# Substitutions in an antibody Fv against a STAS/SEC14 domain-containing protein

The target is a STAS/SEC14 domain-containing protein from Blastopirellula.

Target sequence: MVSQVDFTIEDDILVAKVSGVWRKPADSLATLQQILEKAEAEDLHQVLYLSEVTGSAPSTLEAHFLGERAAAILGPLVLGYVPVAEREAKLEESVRFITQVAQNRGLLSRQFADQTAARGWLSRQRAG

Starting design, heavy chain then light chain, each numbered sequentially: VH: QVQLKESGPGLVAPSQSLSITCTVSGFSLSKDPVNWVRQPPGKGLEWLGMIDKDGDTGYNSALKSRLSISKDNSKSQVFLKMNSLHTDDTARYYCARQFSYRMRYWGQGTTLTVSS VL: DIQMTQSPASLSASVGETVTITCRASGNAEIFLAWYQQKQGKSPQLLVYYGDSVRDGVPSRFSGSGSGTQYSLKINSLQPEDFGSYYCQHLYEYPLTFGGGTKLEIK

Predicted complex (target, then binder):
């Protein structure tokens, strides 16, 4: 199943609301590709990733692969990730691991509990 | 919309210098690199060089002694200069935006003919 | 510098056939490889980036694969609009060199 991504632009931040049921790494890669292409078309480098994604957690190997690809795909972007409340613990653990792998490969990304903190951080990262 | 457009002299004599301007819109030159690529008639694509967001440059090693790339962020312009032209420099010259590890947006190109 | 060896240099095929074009890198490009289509008199058009990511709006009959030093572009069920020239390019490190190109012609 292909993940659904809805975009809005707020204060030069690309807001990506991602929903659907995760079943395989290709779902994540499709989402990252859509974010990259939209950011490029709009000349935006700050992304607020709002995740409403549910479903299976990636395996450790899948999460490592996704972290590597996220860093490669989203390299010029700054990513603030905000999970939807009430998500499965295993999925949240996988996202934290994906984020760490991507950070180790140079992606400037962070997870936040709420949108206000994420937006503030994203605004401070803009070169200007 | 992201757009790039090259403009140049069209026809130049051998041993003269080329100056081509890439004018961009829909993105800031302070954020991402711009690359220059040429294509001789009936031949393949040849990477010439780039200028990154900070103004640092890199060049095709075979052409480095003759190439210079610069930009003016406030005018949204990137400049390609090539000295000591030869007839082999006859080609279509493109500028293209690099975003991450890809070049999605290209200008339409401008043709340079080097002939007496 | 990483050099790209693209093959074949030319290819004749009929509408409906499946074709594969390959590129070999002289050094590890990881996944940072792009494929372009170019129609005569037009600018190159990005088809595939990161080795296997098809750009939005490109028909699903196009696919890329590979990593490291070996990459392929596959076109399933050729359509009349697919004929033209194809180029690979690595974007791993400067210089960002292109393959020599493949001219795909209608048989």
């Amino acid at each position: 199943m292909v993940s659904q991504v809805d975009f809005t632009i707020e204060d030069d931040i690309l807001v990506a609301k991602v929903s659907g049921v995760w079943r395989k790494p290709a779902d994540s890669l499709a989402t990252l590709q859509q974010i990259l292409e939209k950011a490029e078309a709009e000349d935006l480098h700050q992304v607020l990733y709002l995740s409403e994604v549910t479903g299976s957690a990636p395996s450790t190997l899948e999460a490592h692969f996704l972290g590597e690809r996220a860093a490669a795909i989203l390299g010029p972007l700054v990513l603030g990730y905000v999970p939807v409340a009430e998500r499965e613990a295993k999925l949240e653990e996988s996202v934290r691991f994906i984020t760490q792998v991507a950070q180790n490969r140079g992606l400037l990304s962070r997870q936040f509990a709420d949108q206000t903190a994420a937006r503030g951080w994203l605004s401070r990262q803009r070169a200007g | 919309q992201v757009q790039l457009k090259e403009s140049g002299p069209g026809l130049v004599a051998p041993s003269q210098s080329l100056s081509i301007t890439c004018t961009v819109s829909g993105f800031s030159l302070s954020k991402d690199p711009v690359n220059w690529v040429r294509q001789p008639p009936g031949k393949g694509l040849e990477w010439l060089g780039m200028i990154d967001k900070d103004g640092d440059t890199g060049y095709n090693s075979a052409l480095k002694s003759r190439l210079s790339i610069s930009k003016d962020n406030s005018k949204s312009q990137v400049f390609l200069k090539m000295n000591s032209l030869h007839t082999d420099d006859t080609a279509r010259y493109y500028c293209a935006r690099q975003f991450s590890y890809r070049m999605r947006y290209w200008g339409q190109g401008t043709t340079l003919t080097v002939s007496s | 510098d990483i050099q790209m060896t693209q093959s074949p240099a030319s290819l004749s095929a009929s509408v409906g056939e499946t074709v594969t074009i390959t590129c070999r890198a002289s050094g590890n490009a990881e996944i940072f490889l792009a494929w372009y289509q170019q129609k005569q008199g037009k600018s190159p058009q990005l088809l595939v980036y990161y080795g296997d990511s098809v750009r939005d709006g490109v028909p699903s009959r196009f696919s890329g694969s590979g990593s490291g030093t070996q990459y392929s572009l596959k076109i399933n069920s050729l359509q009349p609009e697919d004929f033209g020239s194809y180029y690979c390019q690595h974007l791993y490190e400067y210089p960002l060199t292109f393959g020599g190109g493949t001219k795909l012609e209608i048989k």

Every structure and binding effect described here is computed, not measured.

## Heavy-chain S100G/Y105D

What happens when two CDR-H3 residues of the starting design, the first reference, change together, S100 to glycine and Y105 to aspartate?

Prediction: this design ranks far worse, and the reference stays. In the reference, the S100 side chain hydrogen-bonds to the backbone of the target's A72 and I73 and rests against P76, while Y105 packs against E40. With both substitutions the model finds no pose it trusts, so no new contacts can be read. Glycine has no side chain to make those hydrogen bonds, which may be part of the cause.

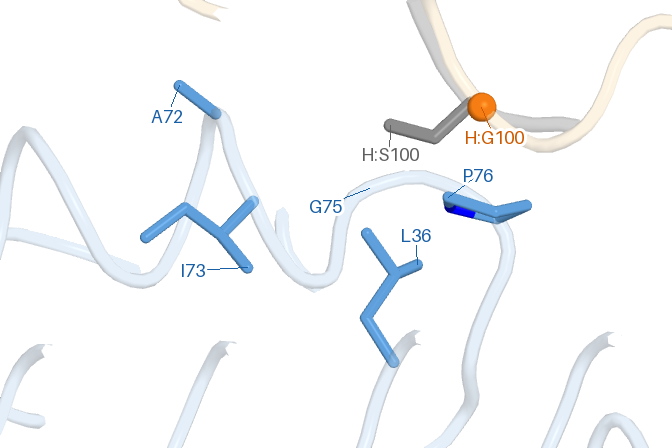
Heavy-chain S100G laid onto the earlier design's pose, with the old side chain gray, the new one orange and target residues L36, A72, I73, G75 and P76 blue. Dashes in these pictures mark polar contacts in a single prediction; the text goes by what most predictions agree on, which may be fewer bonds.

## Heavy-chain S28G/Y101G with light-chain Y50F

How does the reference respond when S28 in CDR-H1 and Y101 in CDR-H3 both become glycine, and Y50 in CDR-L2 loses its hydroxyl by becoming phenylalanine?

Prediction: the modelled interaction gets stronger, and this design becomes the new reference. G28 keeps the hydrogen bond its backbone makes to the target's D43. Y101 had only a marginal contact with A72, and G101 has no steady one. F50 still packs on A72 and I73 but gives up the tyrosine's hydrogen bonds to their backbone and its packing on L36. Heavy-chain K31 also loses its salt bridge and hydrogen bond to D43. Fewer contacts with a better rank is not something the contact list explains, and the three substitutions cannot be separated here.

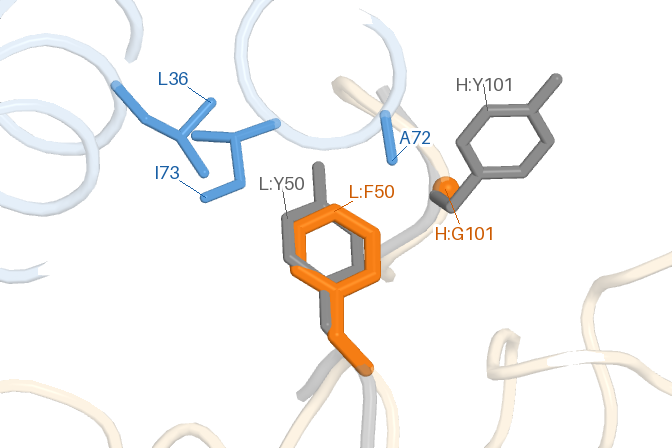
Light-chain Y50F and heavy-chain Y101G, shown with target residues L36, A72 and I73.

## Heavy-chain S100L/R102Y

Can CDR-H3 take a larger, greasy leucine at S100 together with an uncharged tyrosine at R102?

Prediction: no, the pair is expected to hurt badly, and the reference is unchanged. S100 hydrogen-bonds to the backbone of the target's A72 and I73 and packs on L36 and P76; R102 packs on L36 and forms a salt bridge with E40. The new design has no reliable modelled pose. Since tyrosine carries no positive charge to pair with E40, losing that salt bridge may contribute, but the two substitutions are not tested apart.

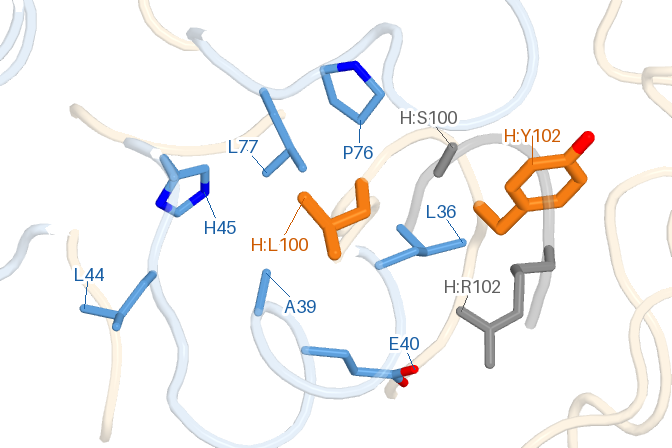
Heavy-chain S100L and R102Y, shown with target residues L36, A39, E40, L44, H45, P76 and L77.

## Heavy-chain S100L/R104K with light-chain D56Y

What if leucine at S100 is combined instead with R104K, also in CDR-H3, and with D56Y in CDR-L2?

Prediction: far worse again, so the reference holds. Before the change, S100 makes its hydrogen bonds to the backbone of the target's A72 and I73, R104 packs on E40, and D56 sits near the like-charged E37 while its backbone hydrogen-bonds to that residue. Afterwards the model is unsure of the whole arrangement. Leucine's side chain cannot hydrogen-bond, a plausible part of the loss, though any of the three substitutions could be responsible.

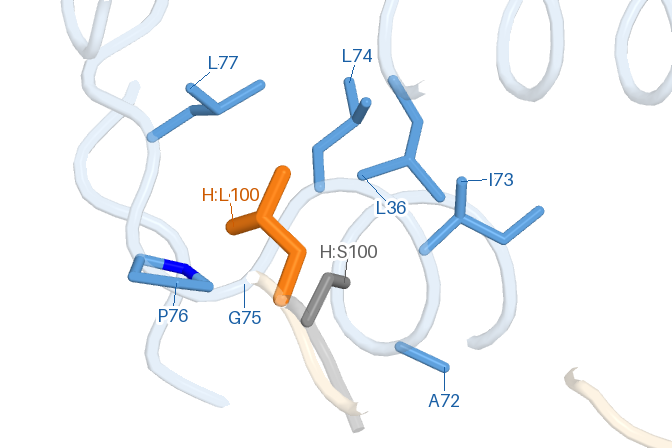
Heavy-chain S100L, shown with target residues L36, A72, I73, L74, G75, P76 and L77.

## Light-chain Y49N

What does one substitution do at Y49, a framework position beside CDR-L2, when the large aromatic ring gives way to a small polar asparagine?

Prediction: very little; the design ranks about level with the reference, which is kept. Y49 packs on the target's L36 and hydrogen-bonds to E37. N49 drops both and hydrogen-bonds to Q33 instead. Elsewhere, heavy-chain K31 regains its salt bridge and hydrogen bond to D43. These gains and losses may roughly cancel.

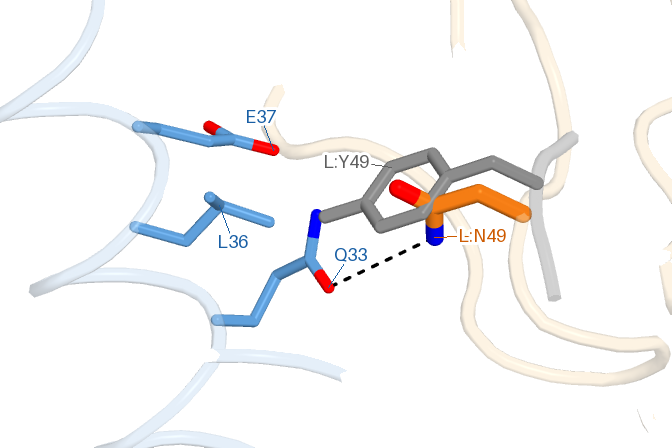
Light-chain Y49N, shown with target residues Q33, L36 and E37.

## Light-chain S53L

And what follows when S53, in CDR-L2, becomes the larger, nonpolar leucine, with nothing else altered?

Prediction: the design ranks better and takes over as the reference. S53 makes a hydrogen bond to the target's Q33. L53 exchanges it for packing on Q33 and I73, and the neighbouring Y49 gains a hydrogen bond to Q33. The extra nonpolar surface against I73 is a likely source of the gain.

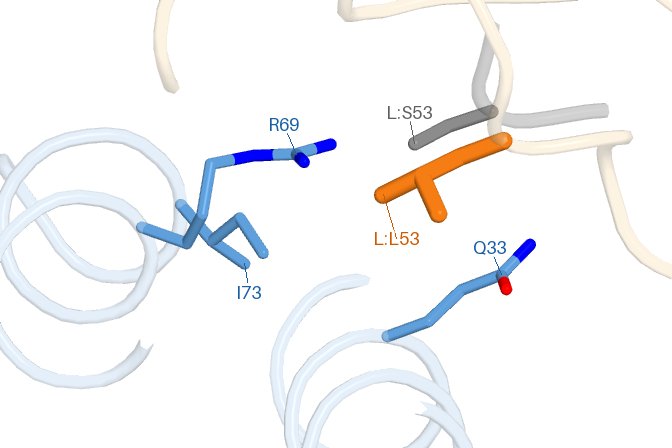
Light-chain S53L, shown with target residues Q33, R69 and I73.

## Light-chain I31K/Y49F/F50D

How does the light chain fare with a positive charge at I31 in CDR-L1, phenylalanine at framework Y49 and a negative charge at F50 in CDR-L2?

Prediction: the modelled interaction becomes far weaker, and the reference remains. I31 packs on the target's R69, whereas K31 brings a second positive charge close to it. F49 keeps its packing on Q33 and L36 but loses the hydrogen bonds to Q33 and E37. F50 packs on A72 and I73; D50 makes only slight contact there. In the heavy chain, K31 recovers its contacts with D43, but S100 loses its hydrogen bond to the backbone of A72. Replacing a nonpolar ring with a charged side chain at position 50 probably costs packing, though the blame cannot be divided.

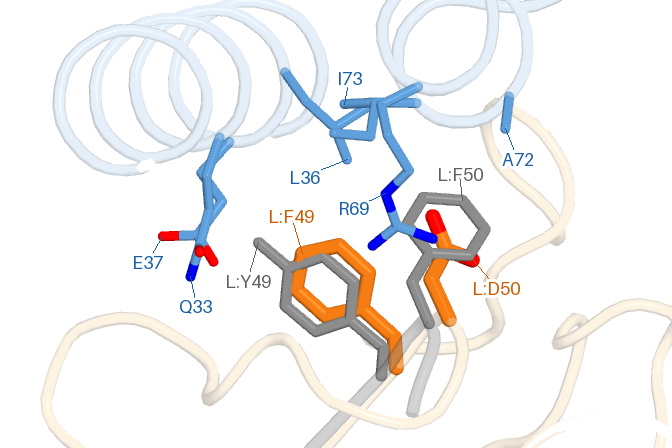
Light-chain Y49F and F50D, shown with target residues Q33, L36, E37, R69, A72 and I73.

## Light-chain F50Y

If F50 in CDR-L2 regains a hydroxyl by returning to tyrosine, and nothing else changes, is the hydroxyl useful?

Prediction: it is expected to hurt, so F50 stays in the reference. Y50 still packs on the target's A72 and I73, and even adds a hydrogen bond to the backbone of A72. The lower rank suggests that one more hydrogen bond does not repay the cost of placing a polar group in this contact. This single substitution supports phenylalanine at position 50.

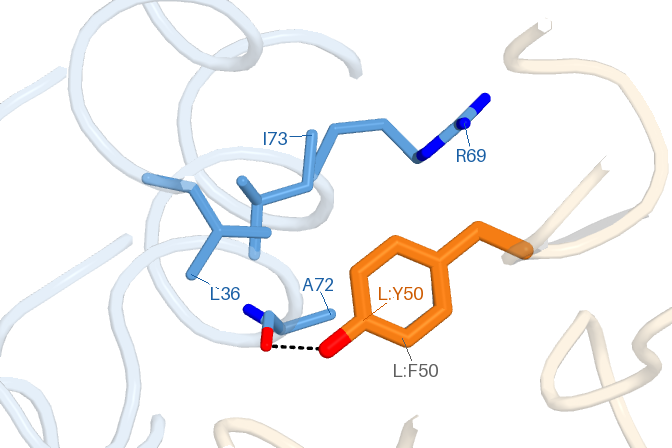
Light-chain F50Y, shown with target residues L36, R69, A72 and I73.

## Heavy-chain F27Y/F99E with light-chain Y49F

What is the combined effect of tyrosine at F27 in CDR-H1, glutamate at F99 in CDR-H3 and phenylalanine at framework Y49?

Prediction: this design ranks much lower, and the reference is retained. F99 packs on six target residues, L36, A39, E40, H45, P76 and L77; F27 packs on D43; Y49 packs on Q33, L36 and E37 and hydrogen-bonds to Q33 and E37. No dependable pose emerges for the variant. A negative charge in place of the F99 ring, among mostly nonpolar neighbours and next to E40, is a likely contributor, but the trio is only tested together.

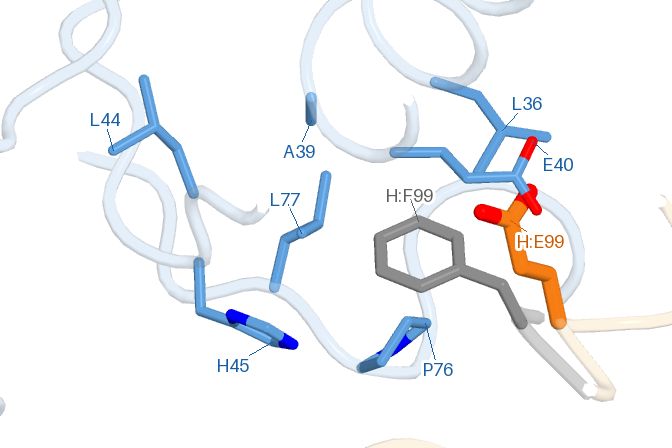
Heavy-chain F99E laid onto the earlier design's pose, shown with target residues L36, A39, E40, L44, H45, P76 and L77.

## Heavy-chain D32Q

D32, in CDR-H1, is negatively charged. What if it becomes the neutral glutamine?

Prediction: the design ranks worse, and D32 is kept. The aspartate lies near the like-charged D43 of the target and hydrogen-bonds to H45. Q32 removes the like charge and keeps the hydrogen bond, which might seem favourable. The only listed loss is elsewhere, where heavy-chain F99 no longer packs on A39. The contacts do not clearly account for the result.

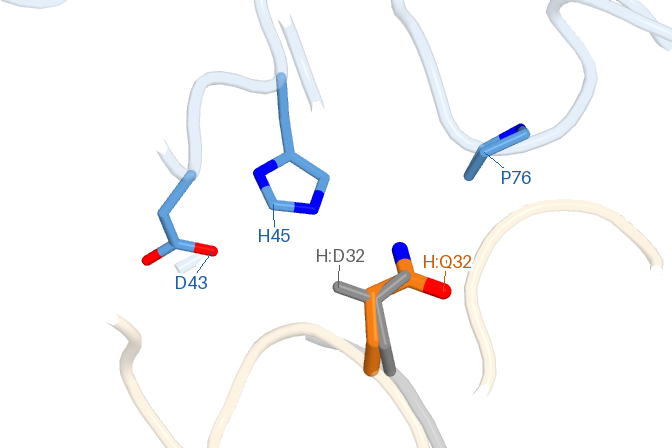
Heavy-chain D32Q, shown with target residues D43, H45 and P76.

## Heavy-chain F99T with light-chain D52E/R55N

Does the interface tolerate a small threonine at F99 in CDR-H3, combined with D52E and R55N in CDR-L2?

Prediction: the modelled interaction is far weaker, and the reference does not move. F99 packs on the target's L36, A39, E40, H45, P76 and L77; D52 forms a salt bridge with R69; R55 has only light contact with Q33 and E37. The variant's own contacts are too uncertain to interpret. Threonine is much smaller than phenylalanine and cannot cover the same surface, a probable factor alongside two substitutions that are not isolated.

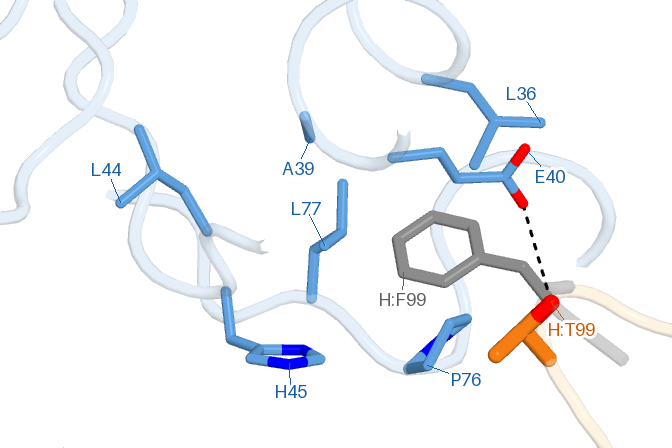
Heavy-chain F99T, shown with target residues L36, A39, E40, L44, H45, P76 and L77.

## Heavy-chain G28S with light-chain Y49N

What comes of restoring serine at G28 in CDR-H1 while placing asparagine at framework Y49?

Prediction: together they rank better, and the design becomes the new reference. S28 keeps the backbone hydrogen bond to the target's D43. N49 retains a hydrogen bond to Q33 but loses the tyrosine's packing and its bond to E37. Heavy-chain K31 again forms a salt bridge and hydrogen bond with D43, and R104 gains a hydrogen bond to the backbone of E37, while light-chain D56 loses its own. The recovered charge pairing with D43 may help; which substitution brings it about is unresolved.

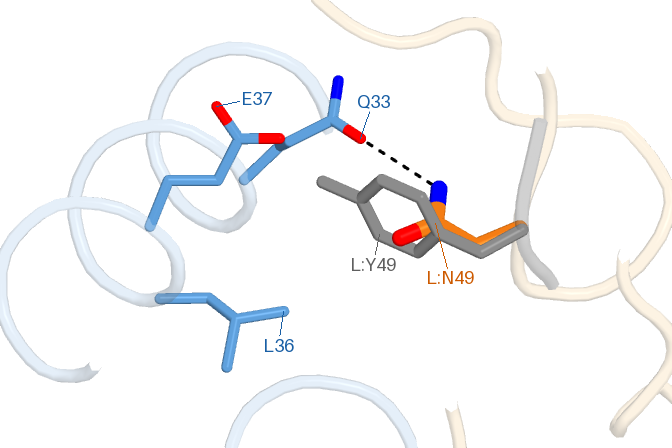
Light-chain Y49N, shown with target residues Q33, L36 and E37.

## Heavy-chain S100V/R104S

Could valine, smaller than leucine but still nonpolar, serve at S100 in CDR-H3 if R104 also becomes serine?

Prediction: the design falls far below the reference, which stands. V100 keeps the packing on the target's L36 and P76 but loses the hydrogen bonds to the backbone of A72 and I73. S104 hydrogen-bonds to E40, yet gives up the arginine's salt bridge with E40, its packing on E37 and E40, and its hydrogen bond to the backbone of E37. Several small contacts appear elsewhere without rescuing the rank. Lost polar and charged pairing is the likely theme, shared between two positions.

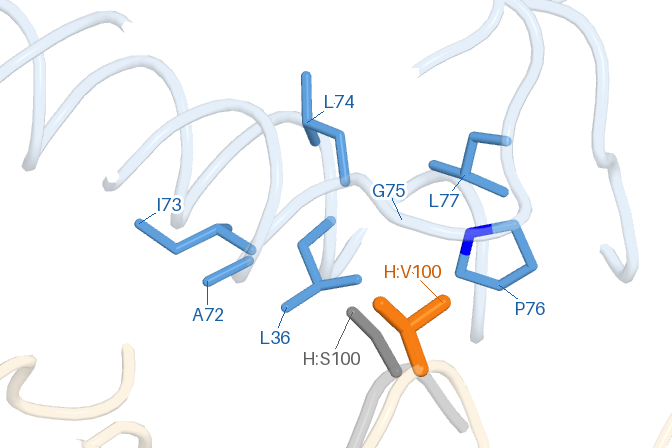
Heavy-chain S100V, shown with target residues L36, A72, I73, L74, G75, P76 and L77.

## Heavy-chain S28T with light-chain F50L/R55W

What do threonine at S28 in CDR-H1, leucine at F50 and tryptophan at R55, both in CDR-L2, do together?

Prediction: they are expected to hurt, and the reference is unchanged. T28 keeps the backbone hydrogen bond to the target's D43. L50 still packs on A72 and I73 but loses contact with L36 and R69. W55 packs on E37, where R55 had a salt bridge. Leucine lacks the flat aromatic ring of phenylalanine, which may explain some of the drop, but R55W could matter as much.

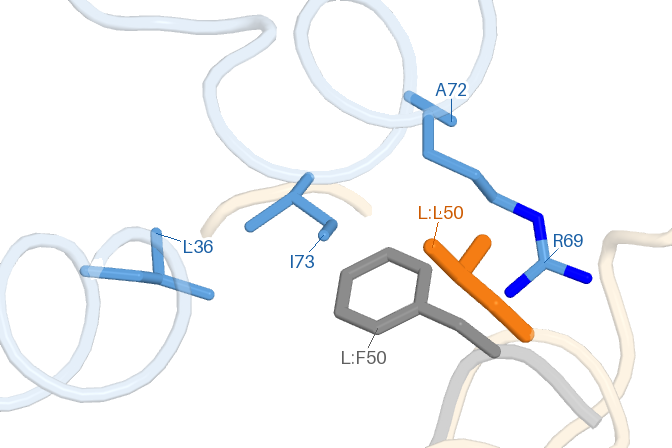
Light-chain F50L, shown with target residues L36, R69, A72 and I73.

## Heavy-chain F27I/R102V with light-chain E30D

How does the reference take isoleucine at F27 in CDR-H1, valine at R102 in CDR-H3 and the slightly shorter aspartate at E30 in CDR-L1?

Prediction: it ranks far worse, so nothing is carried forward. R102 packs on the target's L36 and forms salt bridges with E37 and E40; V102 leaves only faint contact with L36 and E40. I27 has less contact with D43 than F27 does, and K31 loses its pairing with D43. Position 30 has no steady target contact either way. Valine's lack of charge probably matters near two glutamates, though F27I is not ruled out.

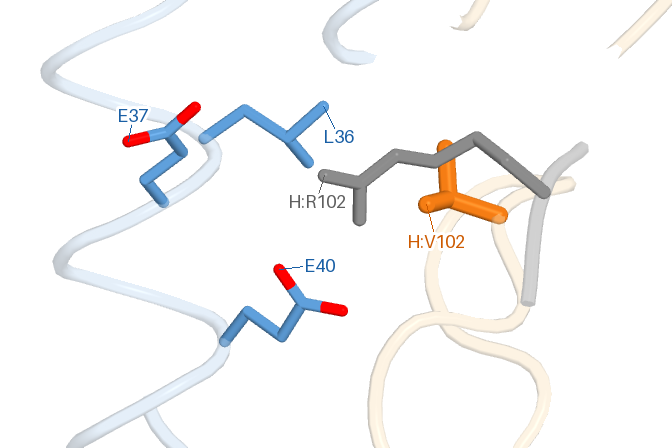
Heavy-chain R102V, shown with target residues L36, E37 and E40.

## Heavy-chain R102P with light-chain F32L

What if R102 in CDR-H3 becomes proline while F32 in CDR-L1 becomes leucine?

Prediction: the modelled interaction is much weaker, and the reference survives. R102 brings its salt bridges with the target's E37 and E40 and its packing on L36; F32 packs on A72. The variant yields no trustworthy pose. Proline cannot supply the positive charge, a likely but unisolated part of the loss.

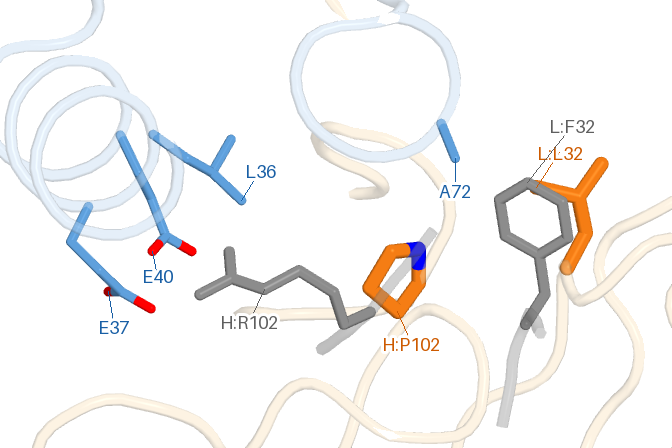
Heavy-chain R102P and light-chain F32L, shown with target residues L36, E37, E40 and A72.

## The best design overall

The design from heavy-chain G28S with light-chain Y49N is the overall best, and it ranks far better than the starting design. It differs from the start by heavy-chain Y101G and light-chain Y49N, Y50F and S53L; position 28 is serine again.

Best design, heavy chain then light chain: VH: QVQLKESGPGLVAPSQSLSITCTVSGFSLSKDPVNWVRQPPGKGLEWLGMIDKDGDTGYNSALKSRLSISKDNSKSQVFLKMNSLHTDDTARYYCARQFSGRMRYWGQGTTLTVSS VL: DIQMTQSPASLSASVGETVTITCRASGNAEIFLAWYQQKQGKSPQLLVNFGDLVRDGVPSRFSGSGSGTQYSLKINSLQPEDFGSYYCQHLYEYPLTFGGGTKLEIK

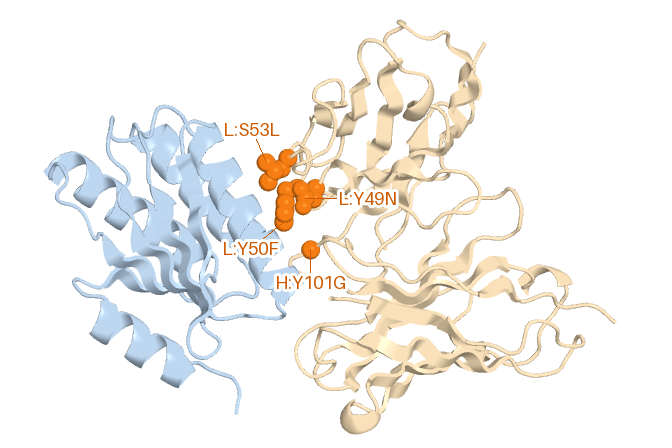
The whole final complex, with the target pale blue, the binder pale orange and the side chains that differ from the start as orange spheres.

## What this target wants from a binder

The predictions favor a nonpolar light-chain patch against the target's A72 and I73. Phenylalanine suits position 50: tyrosine alone ranks worse, and aspartate and leucine do worse in combinations. Leucine at position 53 helps on its own. Position 49 is more forgiving, since asparagine alone changes little.

In CDR-H3, they favor a small side chain that can hydrogen-bond at S100, a large aromatic one at F99, and arginine at R102 and R104, facing E37 and E40. Every replacement tried at these four positions falls far behind, but always in company, so the evidence for each is suggestive. In CDR-H1, D32 is worth keeping because D32Q alone ranks worse, for reasons the contacts leave open. Position 28 reaches D43 through its backbone, and that bond persists with glycine, serine or threonine.

What to avoid, on this evidence, is nonpolar bulk at S100, a small or charged residue at F99, loss of positive charge near E37 and E40, and, more tentatively, added positive charge near R69. Counting contacts is a poor guide: phenylalanine at light-chain position 50 ranks above tyrosine despite making fewer hydrogen bonds.